The target was a Uma2 family endonuclease from Chryseolinea soli.

Target sequence: MLLPDLMVIAKANRTIIKEDAIHGRPDMIIEIFSPRESFHEARKRVLYQRFQIPEYHMVSPKTKETVSFILKDGKYTMSAYAHGKLHSAFLGNHTFEF

Starting nanobody, numbered sequentially along the chain: QVQLQESGGGLVQPGGSLTLSCAASGYTSSLYLMGWFRQAPGKENEGVAAIRNFGSGTTYADSVKGRFTISRDNAKDTVYLRMNSLKPEDTAIYYCASSNTDDFEPEEMDYWGQGTQVTVSS

Backbone model:
Amino acid sequence: MLLPDLMVIAKANRTIIKEDAIHGRPDMIIEIFSPRESFHEARKRVLYQRFQIPEYHMVSPKTKETVSFILKDGKYTMSAYAHGKLHSAFLGNHTFEF
Amino acid sequence: QVQLQESGGGLVQPGGSLTLSCAASGYTSSLYLMGWFRQAPGKENEGVAAIRNFGSGTTYADSVKGRFTISRDNAKDTVYLRMNSLKPEDTAIYYCASSNTDDFEPEEMDYWGQGTQVTVSS
């Protein structure tokens, strides 16, 4: 089971939340990559695509770069590249600033 | 939408060096993967090197590892291919290409440049 930095689960999908763990796939994942963690980036992207997580965001706190993916035909397609912002289609097409 | 323009090709002797550039314009904030393909006469397109807009992810063909270096300047929306220790087998038209996915295959690229000729001959 993966331990992402943040995950979002819709109310309709809440049955995957169990007492001991999340049993299923979240609706969105956010991973935060410090400079020491950047070499894990490709592994996590491949893994979350394999699990078919619908929306995935990679965030660099140092540069404030955000790369966002959505699934199109089973493949991650970059839906946004931003600086100091995170755009989420899952969360109603809101853009969060940080 | 996106235009890719290569430059830096030319004629060099074996063992020589060249640096190719690919400048992107248009909606460049949508380009995740950028890279280089090459096509020699009578051969199919070959992926040479690719670089992502996030992290340190680069990919190289086995035939160029240790000799070629890809780099990316996101502020200029430009990708570079530094080619050292050039061989006659490196003679080809080099094409810049880009995609919003991580698939580095010719049929999966969204945008293509016009190509720049590299000729390695004594």

All structures and binding effects described here came from computational prediction, not laboratory measurement.

## Candidate 1: positions 31, 52 and 53

Swapping the binder's leucine 31 to asparagine, arginine 52 to tyrosine and asparagine 53 to isoleucine was predicted to be highly damaging. Leu31 in CDR1 had grazed target Met78, while in CDR2, Arg52 had sat near the like-charged target Arg45 and Asn53 against target Tyr81. The variant could not be placed reliably, and no single swap could be blamed.

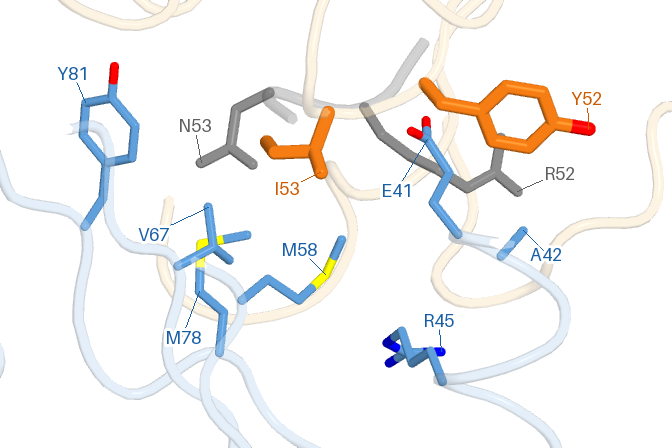
Arginine 52 to tyrosine and asparagine 53 to isoleucine near target Arg45 and Tyr81, with old side chains gray, new ones orange and target residues blue. In every panel, a dashed line is a polar contact in that particular model; the text follows the consensus of the predictions, so the two can differ.

## Candidate 2: position 32

Changing tyrosine 32 to tryptophan made predicted binding much weaker. This CDR1 tyrosine had hydrogen-bonded to target Glu41 and Arg45 and rested against Arg45, Val67, Phe69 and Met78. Tryptophan is bulkier and lacks the hydroxyl, and no dependable complex emerged with it.

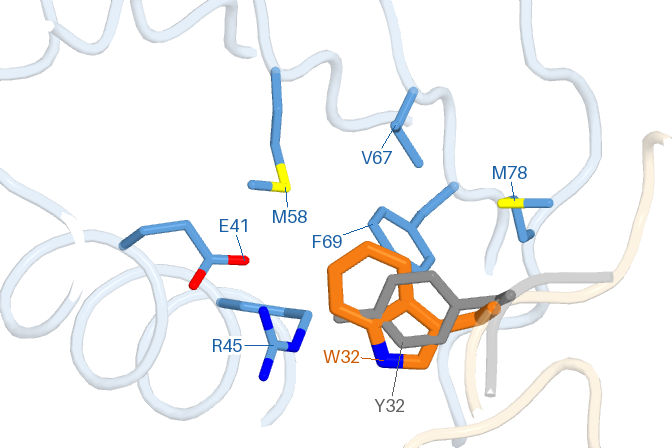
Tyrosine 32 to tryptophan, with target Glu41, Arg45, Val67 and Phe69.

## Candidate 3: position 54

With phenylalanine 54 swapped to tyrosine, the nanobody was expected to be a far weaker binder. The CDR2 ring had nestled among target Phe33, Glu41, Met58, Val59, Ser60, Glu65 and Val67. The variant's placement was uncertain, perhaps because this snug, partly greasy site could not accommodate an added hydroxyl.

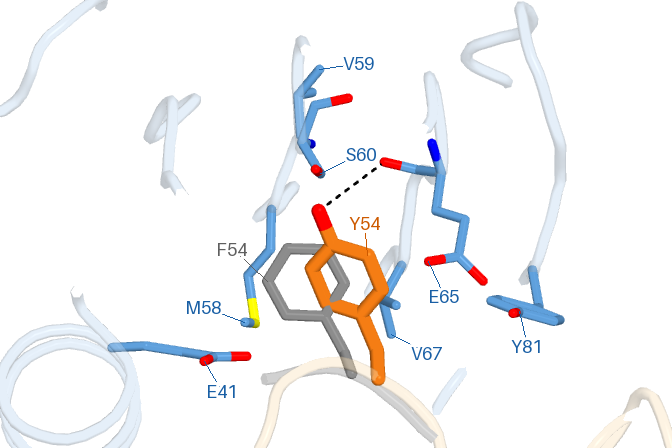
Phenylalanine 54 to tyrosine, with target Met58, Ser60, Glu65 and Val67.

## Candidate 4: positions 31, 53 and 54

Swapping leucine 31 to isoleucine, asparagine 53 to threonine and phenylalanine 54 to aspartate had a strongly negative predicted effect, leaving no credible binding mode. Aspartate would replace a well-packed ring with a negative charge near target Glu41 and Glu65. That made it a plausible culprit, though the other swaps could have contributed.

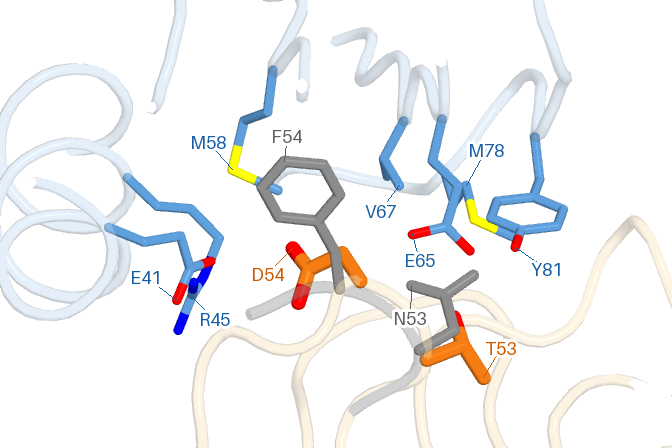
Asparagine 53 to threonine and phenylalanine 54 to aspartate, overlaid on the earlier pose with target Glu41, Glu65 and Tyr81.

## Candidate 5: position 53

Predicted binding fell sharply when asparagine 53 was swapped to aspartate. Asn53 had leaned on target Tyr81, but the variant found no convincing position. As the two side chains are nearly the same shape, the new charge was the likely problem. The starting design remained the parent sequence.

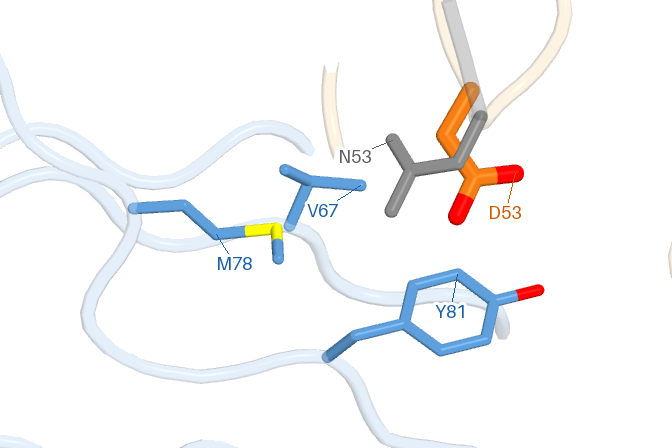
Asparagine 53 to aspartate, with target Val67, Met78 and Tyr81.

## Candidate 6: position 53

Swapping asparagine 53 to isoleucine was predicted to be advantageous. Isoleucine kept the contact with target Tyr81, and its hydrocarbon side chain probably suited that aromatic ring better, although binder Phe54 lost its packing against target Glu41. This suggested that candidate 1 had suffered from its other swaps or their combination. Ile53 entered the parent sequence.

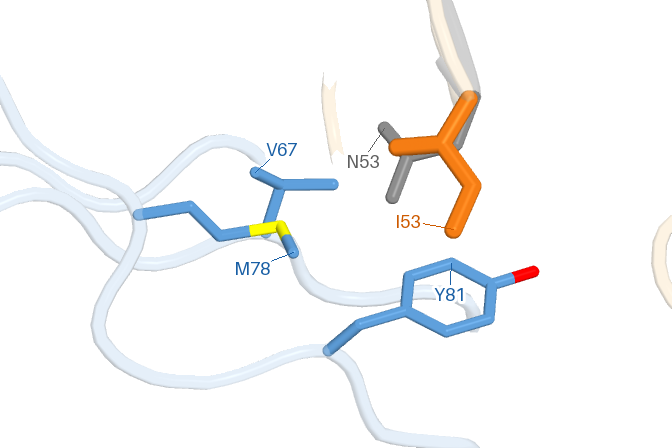
Asparagine 53 to isoleucine, with target Val67, Met78 and Tyr81.

## Candidate 7: position 32

On the new parent sequence, tyrosine 32 to tryptophan was predicted to be very damaging. Tyr32 had hydrogen-bonded to target Arg45 and lain against Val67, Phe69 and Met78. Even with Ile53 present, the tryptophan variant could not be positioned with confidence.

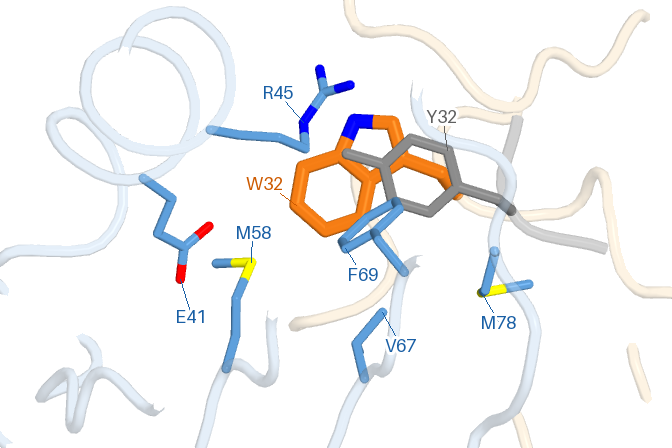
Tyrosine 32 to tryptophan, with target Arg45, Val67, Phe69 and Met78.

## Candidate 8: position 31

Predicted binding was stronger after swapping leucine 31 to phenylalanine. Both side chains only brushed target Met78, so direct contact did not explain the gain. Neighboring Tyr32 gained packing against target Arg45, hinting at an indirect effect on the loop. Phe31 was carried forward.

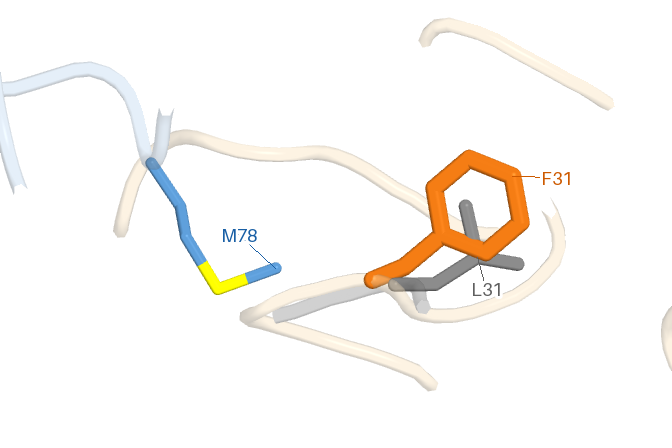
Leucine 31 to phenylalanine, beside target Met78.

## Candidate 9: position 56

Serine 56 to lysine was predicted to be tolerated, with essentially no change. This CDR2 serine had skimmed target Ser38 and Glu41, and lysine made no lasting contact, even with that glutamate nearby. Binder Phe54 and Asp102 gained packing against target Val59 and Arg45, respectively, without evident benefit. The parent sequence kept its serine.

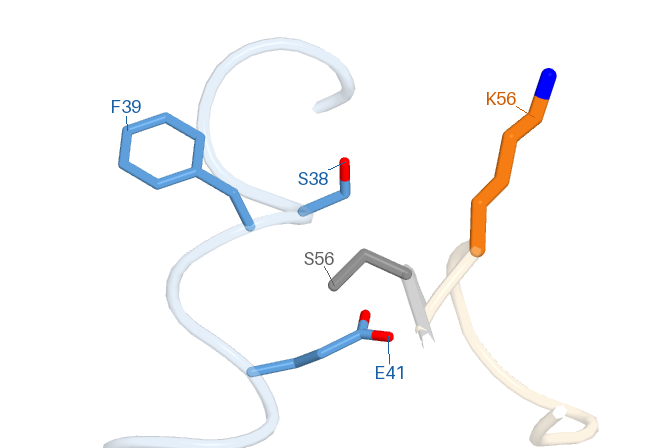
Serine 56 to lysine, with target Ser38, Phe39 and Glu41.

## Candidate 10: position 53

Swapping isoleucine 53 to methionine gave what was expected to be a weaker binder. The longer side chain reached target Val67 and Met78 as well as Tyr81, but the binder's framework Asn74 lost its hydrogen bond to Tyr81. That loss, or methionine's greater flexibility, may have outweighed the extra packing. Ile53 stayed.

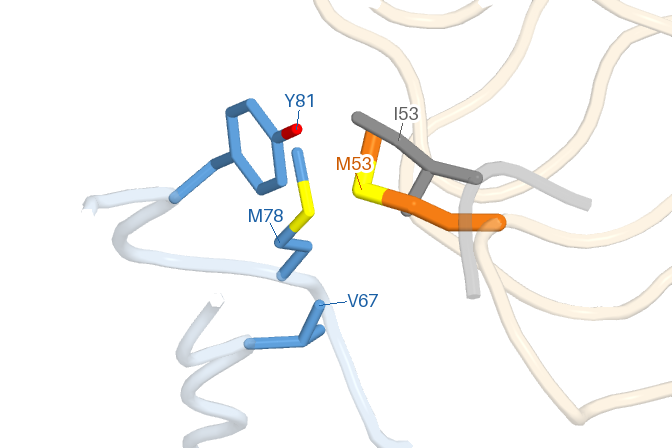
Isoleucine 53 to methionine, with target Val67, Met78 and Tyr81.

## Candidate 11: position 32

The predicted effect of swapping tyrosine 32 to isoleucine was strongly negative, and no reliable complex formed. A short, branched side chain probably could not span the surface from target Arg45 to Val67, Phe69 and Met78 as the ring had, nor could it hydrogen-bond to Arg45.

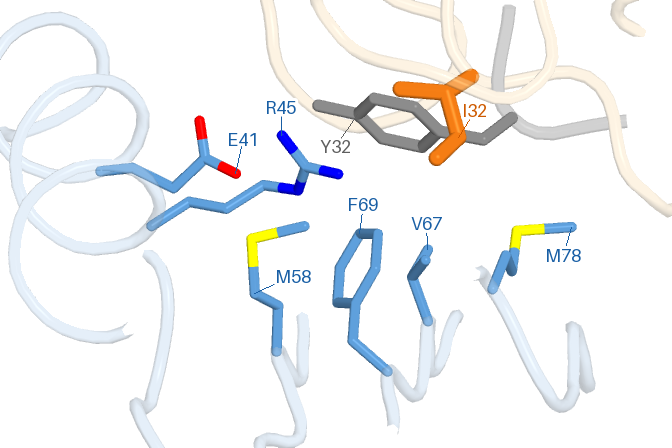
Tyrosine 32 to isoleucine, with target Arg45, Val67, Phe69 and Met78.

## Candidate 12: positions 32, 56 and 100

Together, tyrosine 32 to glutamate, serine 56 to leucine and asparagine 100 to valine made predicted binding far weaker. Asn100 in CDR3 had touched target Met78 and shared a backbone hydrogen bond with it. The variant's placement was unresolved. Glutamate probably suited the greasy patch around target Val67 and Phe69 poorly, though its effect was not isolated.

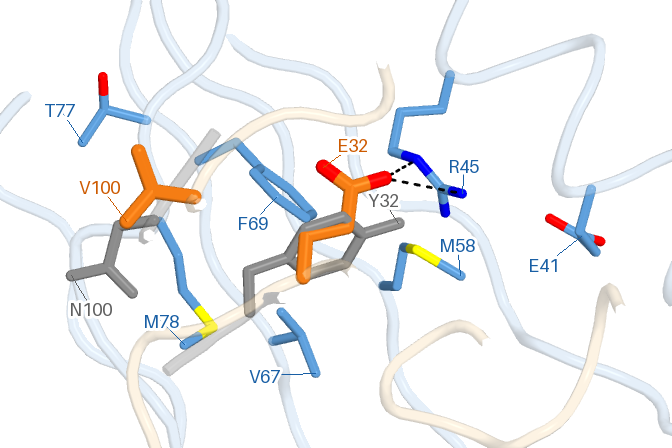
Tyrosine 32 to glutamate and asparagine 100 to valine, with target Arg45, Phe69 and Met78.

## Candidate 13: positions 32, 55 and 56

Swapping tyrosine 32 to tryptophan, glycine 55 to leucine and serine 56 to glycine was predicted to be advantageous. Trp32 gave up the hydrogen bond to target Arg45 but kept tyrosine's packing partners and added Met58. Where Gly55 had only grazed target Glu41, leucine settled against Phe33, Ser38 and Glu41. Gly56 made no persistent contact, while binder Phe54 gained target Val59.

Tryptophan alone had been predicted to be damaging on earlier parent sequences, so its fit apparently depended on context, perhaps the CDR2 swaps or Phe31. No single swap could take the credit, and all three were carried forward.

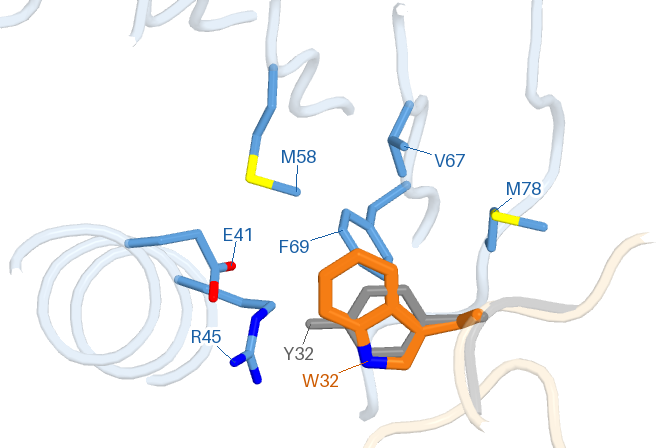
Tyrosine 32 to tryptophan, with target Arg45, Met58, Val67, Phe69 and Met78.

## Candidate 14: position 102

Aspartate 102 to glutamine was predicted to be highly damaging. This CDR3 residue still lay against target Arg45, but its salt bridge became a neutral hydrogen bond. Binder Leu55 also lost its packing on target Glu41, and binder Asn74 its hydrogen bonds to target Glu65 and Tyr81. The charge pair may therefore have steadied the wider interface.

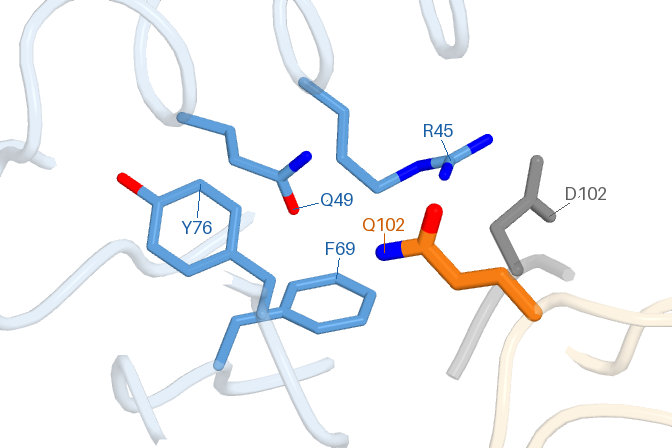
Aspartate 102 to glutamine, with target Arg45, Gln49, Phe69 and Tyr76.

## Candidate 15: positions 32, 52 and 53

The nanobody was expected to be a much weaker binder after swapping tryptophan 32 to tyrosine, arginine 52 to isoleucine and isoleucine 53 to glycine. No trustworthy arrangement emerged. Tyrosine had served in earlier parent sequences, so suspicion fell more on removing Arg52 or the side chain that met target Tyr81.

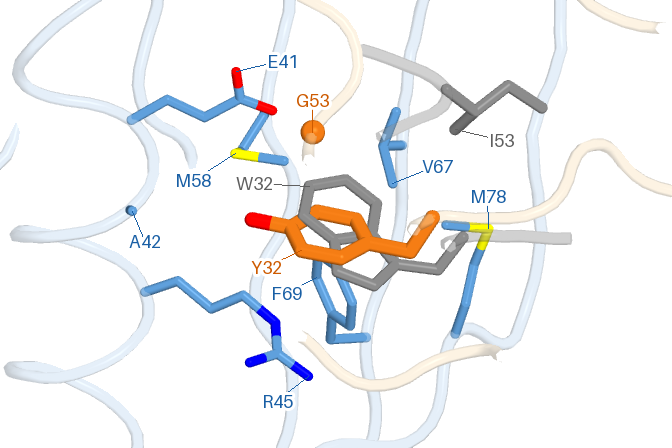
Tryptophan 32 to tyrosine and isoleucine 53 to glycine, with target Arg45, Val67 and Met78.

## Candidate 16: positions 32, 101 and 103

Swapping tryptophan 32 to methionine, threonine 101 to phenylalanine and aspartate 103 to asparagine had a large negative predicted effect, with no clear binding mode. The swaps removed the CDR1 ring, enlarged a CDR3 residue resting on target Thr77 and neutralized a salt-bridge partner of target Lys75. Any of these could have mattered.

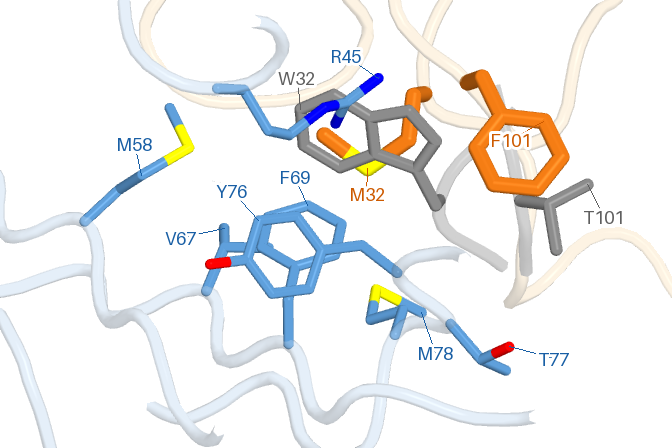
Tryptophan 32 to methionine and threonine 101 to phenylalanine, with target Phe69, Thr77 and Met78.

## Candidate 17: positions 54, 102 and 103

Predicted binding was far weaker with phenylalanine 54 to tyrosine, aspartate 102 to arginine and aspartate 103 to proline. The variant could not be placed convincingly. It repeated the swap from candidate 3, set a positive charge opposite target Arg45 and removed an acid paired with target Lys75, all plausible liabilities.

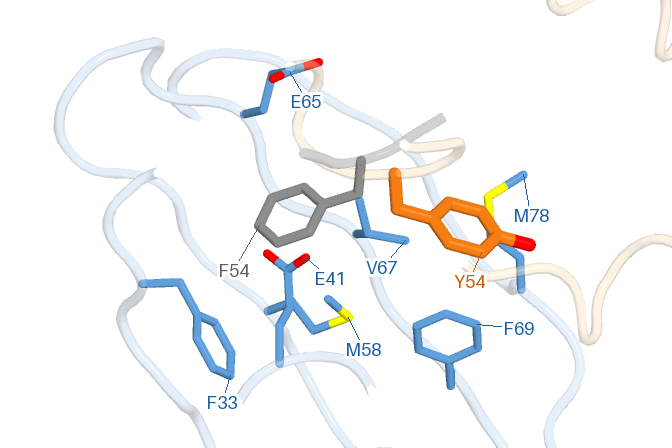
Phenylalanine 54 to tyrosine, with target Phe33, Met58, Glu65 and Val67.

## What the predictions favored

Candidate 13 was the best overall, carrying Phe31, Trp32, Ile53, Leu55 and Gly56. Its interface was modelled with confidence, and its predicted binding was much stronger than the starting design's.

Final sequence: QVQLQESGGGLVQPGGSLTLSCAASGYTSSFWLMGWFRQAPGKENEGVAAIRIFLGGTTYADSVKGRFTISRDNAKDTVYLRMNSLKPEDTAIYYCASSNTDDFEPEEMDYWGQGTQVTVSS

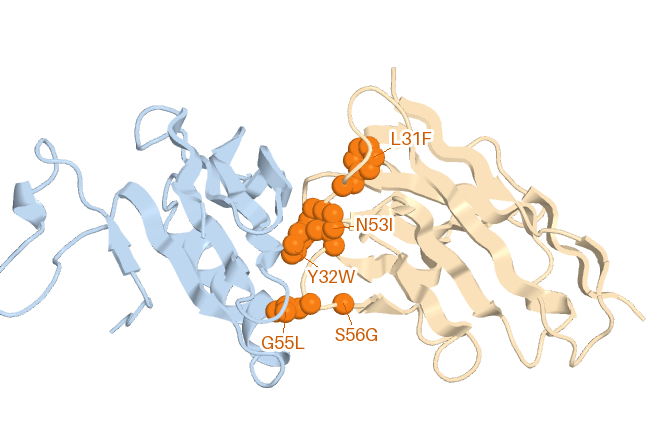
The final complex, with the target pale blue, the binder pale orange and side chains that differ from the start as orange spheres.

The predictions favored a hydrophobic core built on binder positions 32 and 54. Position 32 needed an aromatic ring over target Val67, Phe69 and Met78, with tryptophan succeeding only alongside other changes. Position 54 preferred phenylalanine beside target Phe33 and Met58. Around them, isoleucine suited position 53 against target Tyr81, phenylalanine helped at 31, and Leu55 with Gly56 belonged to the best combination.

Polar contacts completed the modelled interface. Binder Asp102 paired with target Arg45, and Asp103 and Glu108 with target Lys75, though only Asp102 was changed on its own. Binder Asn100 bonded to the backbone of target Met78, and Asn74 to target Glu65 and Tyr81.

The predictions argued against nonaromatic residues at 32, a hydroxyl or charge at 54, aspartate or methionine at 53, and losing the negative charge at 102. Binder Arg52 looked awkward beside target Arg45, yet both multi-swap candidates that replaced it fared poorly, so nothing supported removing it.